The target is an L-2-haloalkanoic acid dehalogenase from Bacillales: MIKAIIFDLDGTLLNRDESVKKFIDNQYERLKKWVSHIPKEKYISRFIELDNRGYVWKDKVYQQLTEELNITGVTWEDLLQDYIKQFKNHCVPFPNLISMLEEMRSNNLTLGIITNGFGQFQMDNIKALGIDNYFETILVSEWEGIKKPDPQIFRRALHQLHVTPNLDNDC

The starting design is an 80-residue minibinder: DDDDDDVIVLYISIGDDGDLRVTPFIINDDDDDDDVVVEVVVKDDSNGPIIIIVRYYIKGELKQELTLEYDGGKYYFYLV

Computed backbone of the complex, before any changes:
Amino acid sequence: MIKAIIFDLDGTLLNRDESVKKFIDNQYERLKKWVSHIPKEKYISRFIELDNRGYVWKDKVYQQLTEELNITGVTWEDLLQDYIKQFKNHCVPFPNLISMLEEMRSNNLTLGIITNGFGQFQMDNIKALGIDNYFETILVSEWEGIKKPDPQIFRRALHQLHVTPNLDNDC
Amino acid sequence: DDDDDDVIVLYISIGDDGDLRVTPFIINDDDDDDDVVVEVVVKDDSNGPIIIIVRYYIKGELKQELTLEYDGGKYYFYLV
Repeated sequence: MIKAIIFDLDGTLLNRDESVKKFIDNQYERLKKWVSHIPKEKYISRFIELDNRGYVWKDKVYQQLTEELNITGVTWEDLLQDYIKQFKNHCVPFPNLISMLEEMRSNNLTLGIITNGFGQFQMDNIKALGIDNYFETILVSEWEGIKKPDPQIFRRALHQLHVTPNLDNDC
Repeated sequence: DDDDDDVIVLYISIGDDGDLRVTPFIINDDDDDDDVVVEVVVKDDSNGPIIIIVRYYIKGELKQELTLEYDGGKYYFYLV
């Protein structure tokens, strides 16, 4: 029988595209003293383009952004640290997320998360969505030292969900 | 502790193309009864929601059906 569901985080539980838009809009406004020579729409659109839906590391994104847009009052390291510290305040869930998770739990489904990313950053985002308590296991690749698609991270999740095969096959 | 139950785990992810995907893992497929079948049906009409139906069969008999519907960023879930 179907006993468990494992989710990715970005794009399945977290609306990453909208979260990025919300964050970067807010970053511009908070740091306007140093970035106001750039039209807000240009700052936002160029960040989103360089981010490439998360496929580009944020150090490289901010290095290029600061260089292209002549940002000199703050460093790319400052902007990266702001991203790391502040992104969790701008997490957007998909609509119906909590209702879906509640329905799955009410049907006795055990839930897990496997996400590739930085440990505390990913966990902060999960907690910001208010969903961490629905999951028996949450595996973040940095903390596990293993990432998708390596089968070992899936085996670890299955073990922590208590859905591993019975070792006594003669029952 | 039921040795008659095959365990199915669903992995829900986003593919490289941005599409919602459901991947089944069958646990205990070494059981002496290999009549277990898991079917994943994707209904993606270009104008409608993405509907993913997971059907679990034993010896050709439907035992469980899970539907995940994804429409405009909303999830709908039901189990039969």

The binder's first strand pairs with the target's backbone from Met1 to Asp8. Its second strand rests against target Phe154 and Leu158, its fourth and fifth cover Met1 and Ile2, and its sixth runs along a patch from Phe94 to Leu109. Every structure and binding outcome here comes from computation, not experiment. Each mutant is built on, and compared with, the current lead, initially the starting design.

## Mutant 1: I8M+F25V+F77Y

Binder Ile8 packs against target Met1 and Ile2, Phe25 against Phe154, and Phe77 against Glu103, Met104 and Leu109. Modeling suggests that the binder loses much of its affinity. Tyr77 keeps the same neighbors, but Met8 no longer packs on Met1, and Val25 trades Phe154 for Leu158. Losing that aromatic pairing may contribute.

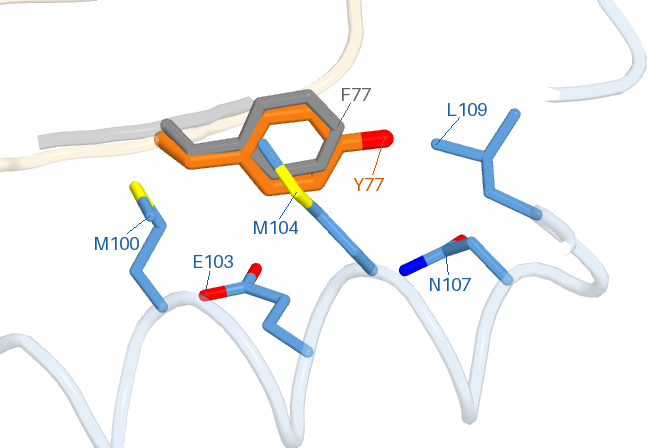
F77Y near target Glu103, Met104 and Leu109, with the old side chain gray, the new one orange and target residues blue. In every panel, a dashed line is a polar contact in that particular model; the text follows the consensus of the predictions, so the two can differ.

## Mutant 2: L10R+S13A+F77N

In the binder's first strand, Leu10 packs against target Ile2, while Ser13 grazes Asp8 and Thr12. Phe77 lies against the Met104 patch. For this mutant, predicted binding is far lower. No reliable pose emerges, so its contacts are unknown, though replacing two greasy interface residues with polar ones is a plausible cause.

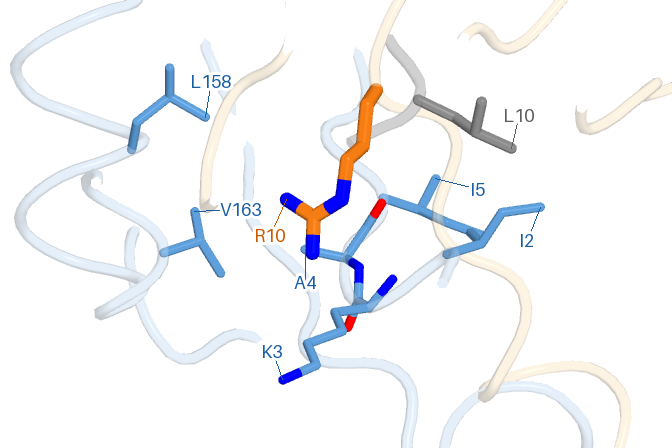
L10R laid onto the earlier pose, near target Ile2, Ala4 and Ile5.

## Mutant 3: V7D+Y70F

Binder Val7 touches target Lys3 and Val163, and Tyr70, in the fifth strand, brushes Phe94. Introducing these mutations should leave predicted binding intact. Asp7 keeps only Lys3, while Phe70 packs against Phe94. The changes may be minor or may cancel, and neither is kept.

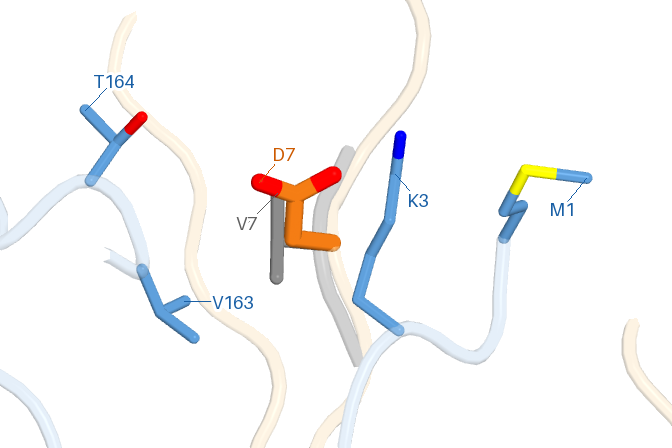
V7D beside target Lys3 and Val163.

## Mutant 4: I8V+L79M

Binder Ile8 hydrogen-bonds to the backbone of target Met1 and Lys3, and Leu79, in the sixth strand, touches Asn107. The pair is expected to improve binding, and it becomes the current lead. Val8 keeps the backbone bonds, Met79 keeps Asn107, and binder Tyr56 gains packing on Ile2. A smaller strand-favoring residue may let its neighbors settle closer, but neither mutation is tested alone.

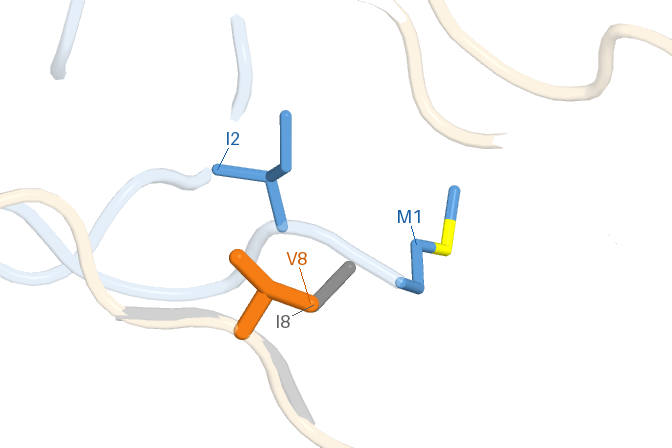
I8V beside target Met1 and Ile2.

## Mutant 5: Y11E+T23R

Binder Tyr11 packs against target Ile6 and Phe154 and hydrogen-bonds to Lys148. Thr23, in the second strand, has no steady partner. Modeling suggests that the binder retains its affinity, and the lead stands. Glu11 keeps only Phe154, which Arg23 just reaches, so the tyrosine's other contacts appear dispensable.

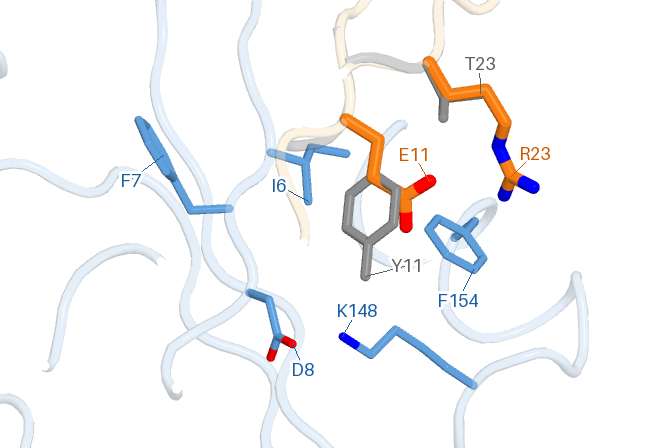
Y11E and T23R near target Ile6, Lys148 and Phe154.

## Mutant 6: Y11E+I27E+Y75W

Alongside the Tyr11 change, this replaces binder Ile27, which touches target Leu158 and Thr164, and Tyr75, which packs against Thr12, Phe94 and Met100. Predicted binding is much lower. Glu11 forms a salt bridge with Lys148, but Glu27 trades its packing for a hydrogen bond to His162. Trp75 loses its Thr12 packing and a backbone hydrogen bond to Asn96. Since Y11E was tolerated before, the other two are likelier causes.

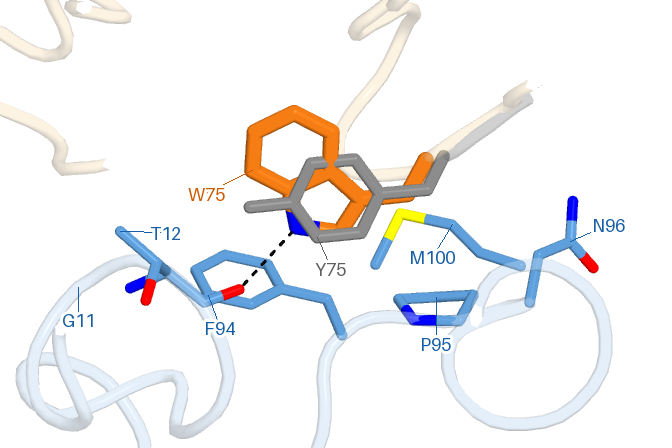
Y75W among target Thr12, Phe94, Asn96 and Met100.

## Mutant 7: D5E+I14V

Binder Asp5 sits in a loop without steady contacts, and first-strand Ile14 touches target Gly11 and Thr12. Introducing both leaves computed binding about level, so neither is adopted. Glu5 skims Met1 and Val14 keeps Gly11, suggesting that isoleucine's extra methyl adds little.

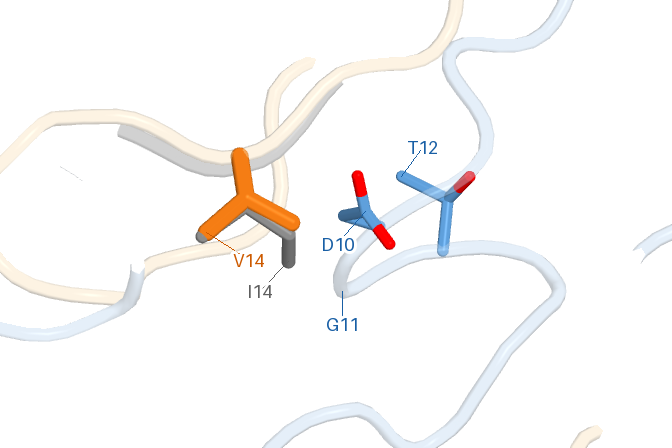
I14V beside target Gly11 and Thr12.

## Mutant 8: V8T+L10F+I14F

Binder Val8 and Leu10 both pack against target Ile2, while Ile14 meets Gly11 and Thr12. This combination is expected to weaken binding sharply. The strand pairing survives, but Phe14 drops Gly11 and binder Tyr75 loses its Thr12 packing. The contacts hardly explain so large a fall, though two bulky rings and a polar threonine may fit this strand poorly.

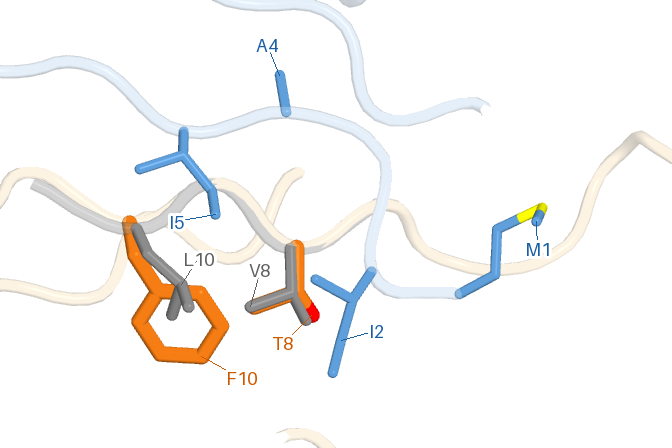
V8T and L10F near target Ile2, Ala4 and Ile5.

## Mutant 9: Q64T+Y75W+M79L

Binder Gln64, in the fifth strand, hydrogen-bonds to the backbone of target Ile2. Tyr75 spans Thr12, Phe94 and Met100, and Met79 touches Asn107. Modeling suggests a large loss of affinity. Leu79 keeps its contact, but the shorter Thr64 loses the hydrogen bond, and Trp75 gives up Phe94 and the Asn96 bond. Tryptophan's second appearance in a steep decline hints that it is too bulky here.

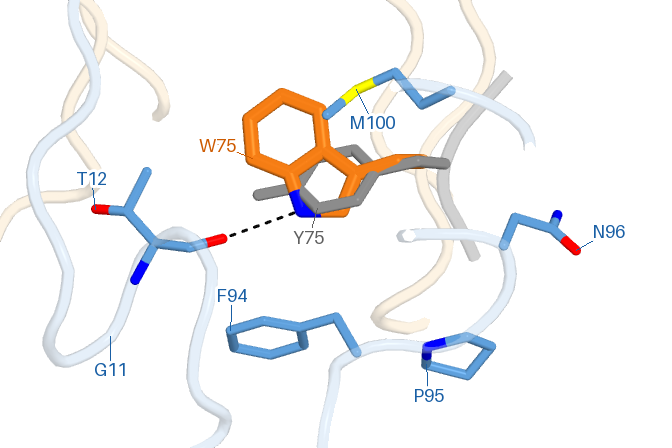
Y75W near target Phe94, Pro95 and Asn96.

## Mutant 10: D6S+Y70F+K74A

Binder Asp6, in a loop, pairs with the backbone of target Met1. Tyr70 now packs against Phe94, and sixth-strand Lys74 against Pro95. For this mutant, predicted binding is higher, making it the current lead. All three positions keep their partners. Elsewhere, binder Ile14 and Asp16 gain backbone hydrogen bonds to Thr12 and Arg53, and Asp29 reaches Pro165. Shedding charged and polar groups may allow a closer fit, though no mutation can be credited alone.

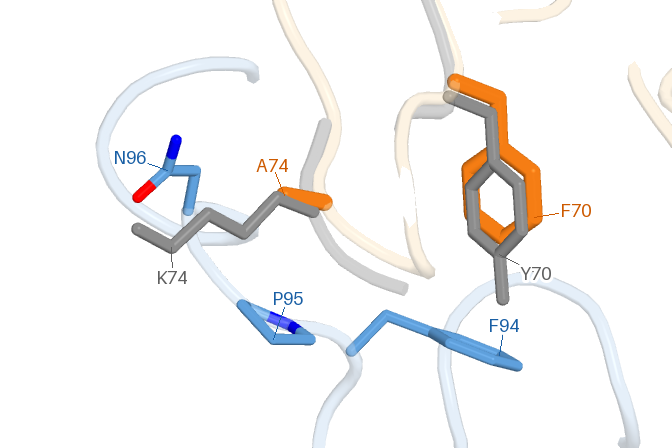
K74A and Y70F beside target Phe94 and Pro95.

## Mutant 11: D16T+L68K

Binder Asp16, in a loop, hydrogen-bonds to target Arg53 and Tyr55, while fifth-strand Leu68 packs against Met100. Introducing these mutations greatly lowers predicted binding. Thr16 merely packs against Tyr55, and Lys68 leaves Met100, barely reaching Met104. Both the lost hydrogen bonds and a charge beside a greasy patch could be costly.

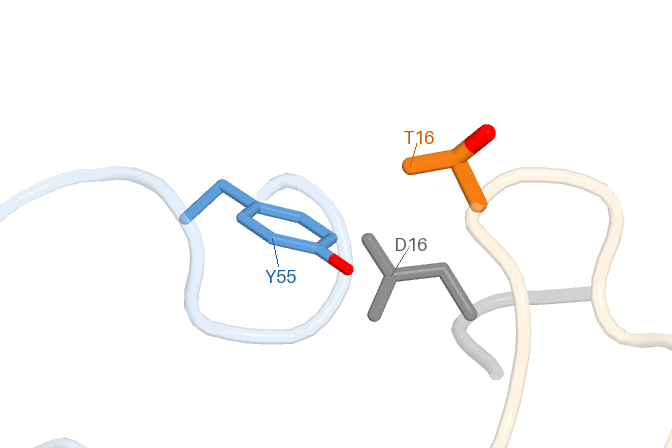
D16T beside target Tyr55, with the old binder laid onto the new pose.

## Mutant 12: L10A+Y11Q

Binder Leu10 packs against target Ile2 and Ile5, and Tyr11 contacts Ile6, Lys148 and Phe154. The pair is expected to weaken binding severely. Ala10 keeps its backbone bonds but loses its packing, and Gln11 keeps only Phe154. Glu11 shed the same contacts without harm in mutant 5, which points toward the missing leucine.

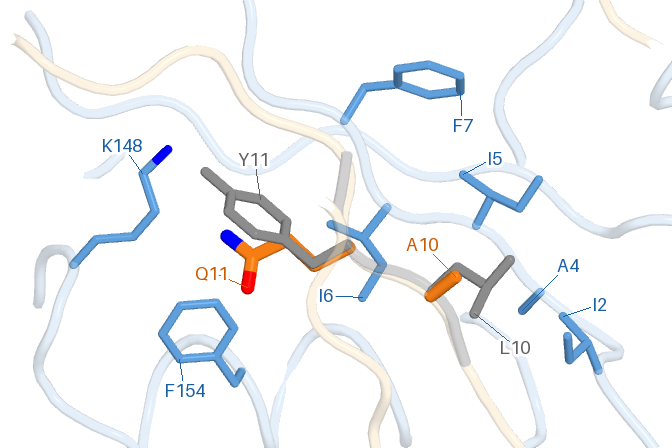
L10A and Y11Q near target Ile2, Ile5, Ile6 and Phe154.

## Mutant 13: T23R+Q64E+M79L

Binder Thr23 has no steady contact, Gln64 bonds to and packs against target Ile2, and Met79 now touches both Asn107 and Leu109. Modeling suggests that the binder loses affinity. Arg23 again grazes Phe154. Glu64 keeps the bond but shifts its packing to Met1, Leu79 misses Leu109, and binder Val54 and Leu68 lose Ile2 and Met100. Thinner hydrophobic packing may be responsible.

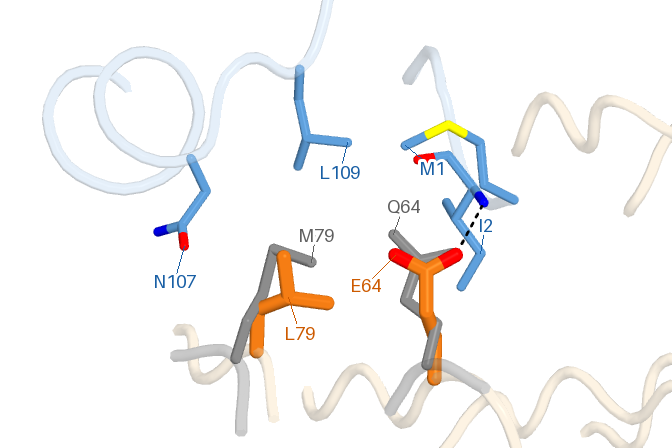
Q64E and M79L with target Met1, Ile2, Asn107 and Leu109.

## Mutant 14: V9A+L10I+D29E

Binder Val9 nestles among target Ala4, Ile6, Leu158 and Val163. Leu10 covers Ile2 and Ile5, and loop residue Asp29 touches Pro165. Predicted binding is lower. Ala9 reaches only Ala4, Ile10 loses Ile2, and binder Asn28 takes over Pro165 from Glu29. Alanine probably leaves this hydrophobic pocket underfilled.

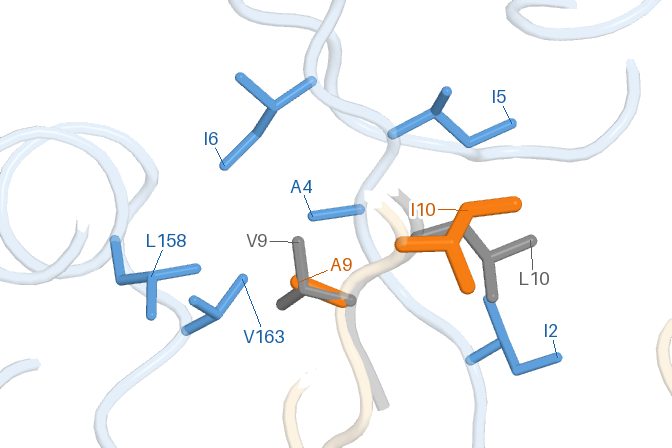
V9A and L10I among target Ile2, Ala4, Ile6 and Leu158.

## Mutant 15: D5E+I14V+I26L

Binder Ile14 packs against and hydrogen-bonds to target Thr12, while Asp5 and second-strand Ile26 lack steady partners. Introducing all three leaves predicted binding intact, and the lead is unchanged. Val14 keeps Thr12 and adds Gly11, Glu5 skims Met1, and Leu26 stays out of contact. These conservative swaps seem to disturb little.

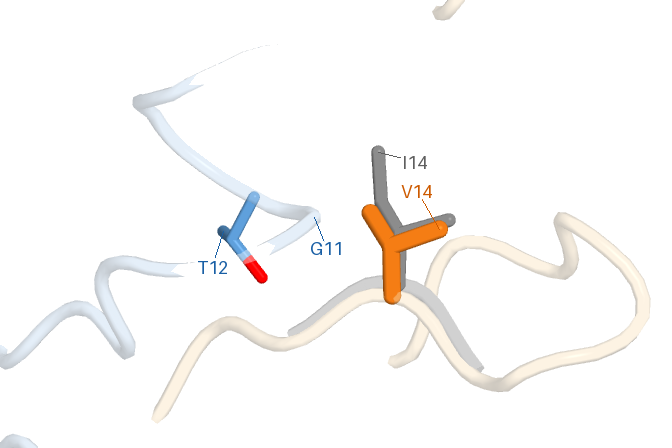
I14V next to target Gly11 and Thr12.

## Mutant 16: Y56A+G73R+Y75R

Binder Tyr56, in the fourth strand, hydrogen-bonds to target Met1 and packs against Met1 and Ile2. Loop residue Gly73 brushes Phe94 and Pro95, and Tyr75 bridges Thr12 and the region from Phe94 to Met100. The trio is expected to weaken binding. Ala56 loses Met1, and Arg73 packs against Pro95. Arg75 adds a bond to Gly11 but, like tryptophan, loses Asn96. Either tyrosine could account for the decline.

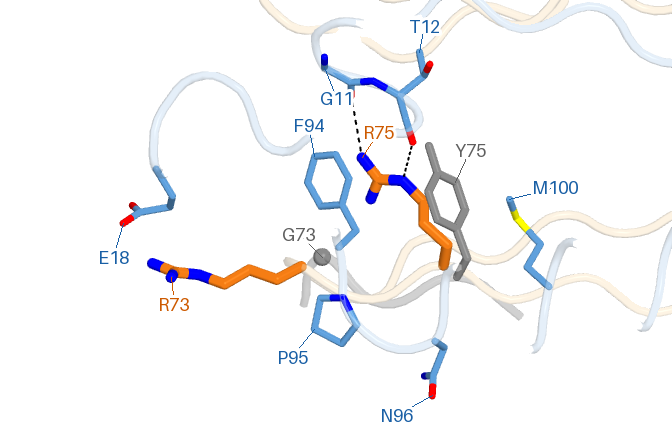
Y75R and G73R near target Gly11, Thr12, Phe94 and Pro95.

## Mutant 17: Y11E+S13T+I14V

Binder Tyr11 contacts target Ile6, Lys148 and Phe154, Ser13 grazes Asp8 and Thr12, and Ile14 holds Thr12. Modeling suggests that affinity is retained, and the lead stays. Glu11 only brushes Ile6 and Lys148, while Thr13 and Val14 preserve their predecessors' contacts. Again, the ring at position 11 looks optional.

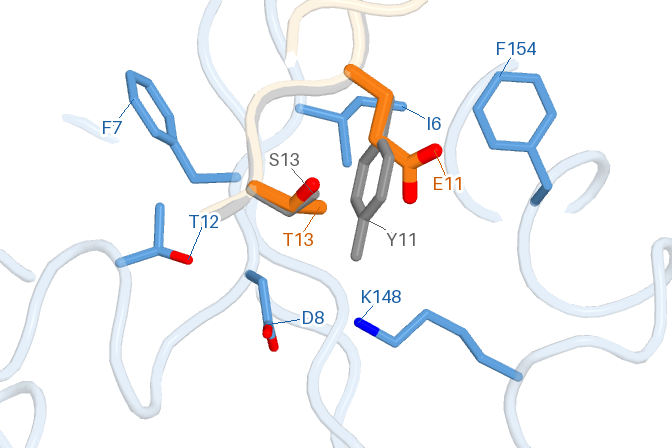
Y11E and S13T near target Ile6, Asp8, Thr12 and Lys148.

## What this target wants

The best design is mutant 10, carrying D6S+I8V+Y70F+K74A+L79M. It has a confidently modeled interface and is predicted to bind far better than the start: DDDDDSVVVLYISIGDDGDLRVTPFIINDDDDDDDVVVEVVVKDDSNGPIIIIVRYYIKGELKQELTLEFDGGAYYFYMV

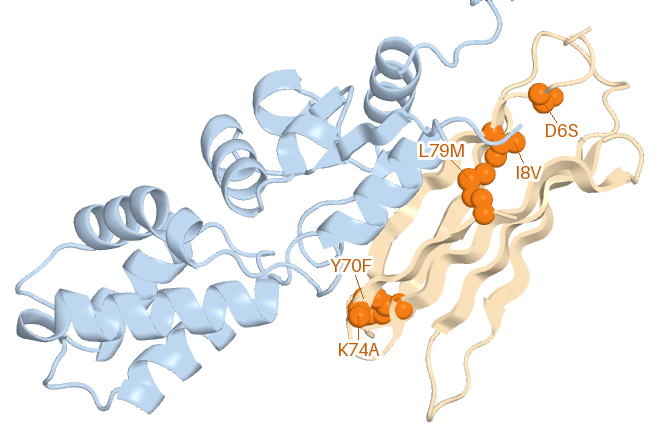
The final complex, with the target pale blue, the binder pale orange and side chains that differ from the start as orange spheres.

The predictions favor a binder strand that pairs with the target's first residues and carries well-fitted aliphatic side chains: Val8 against target Ile2, Val9 in the pocket by Ile6 and Leu158, and Leu10 over Ile2 and Ile5. Backbone pairing alone appears insufficient. Binder Tyr56 and Gln64 add hydrogen bonds at this end, while Phe25 and Ile27 cover target Phe154 and Leu158.

Across the interface, the models favor binder Tyr75 between target Thr12 and Met100, hydrophobic Leu68, Phe77 and Met79 along the helical patch, and Asp16 bonding to Arg53 and Tyr55. Binder positions 5, 7, 11, 13, 23 and 26 tolerate some change, and position 14 accepts valine.

Most of these preferences are inferred from combined mutations. With that caveat, the predictions argue against shrinking positions 9 and 10, putting large rings at 10 and 14, replacing Tyr75, or placing charged or polar side chains at 10, 27, 68 and 77.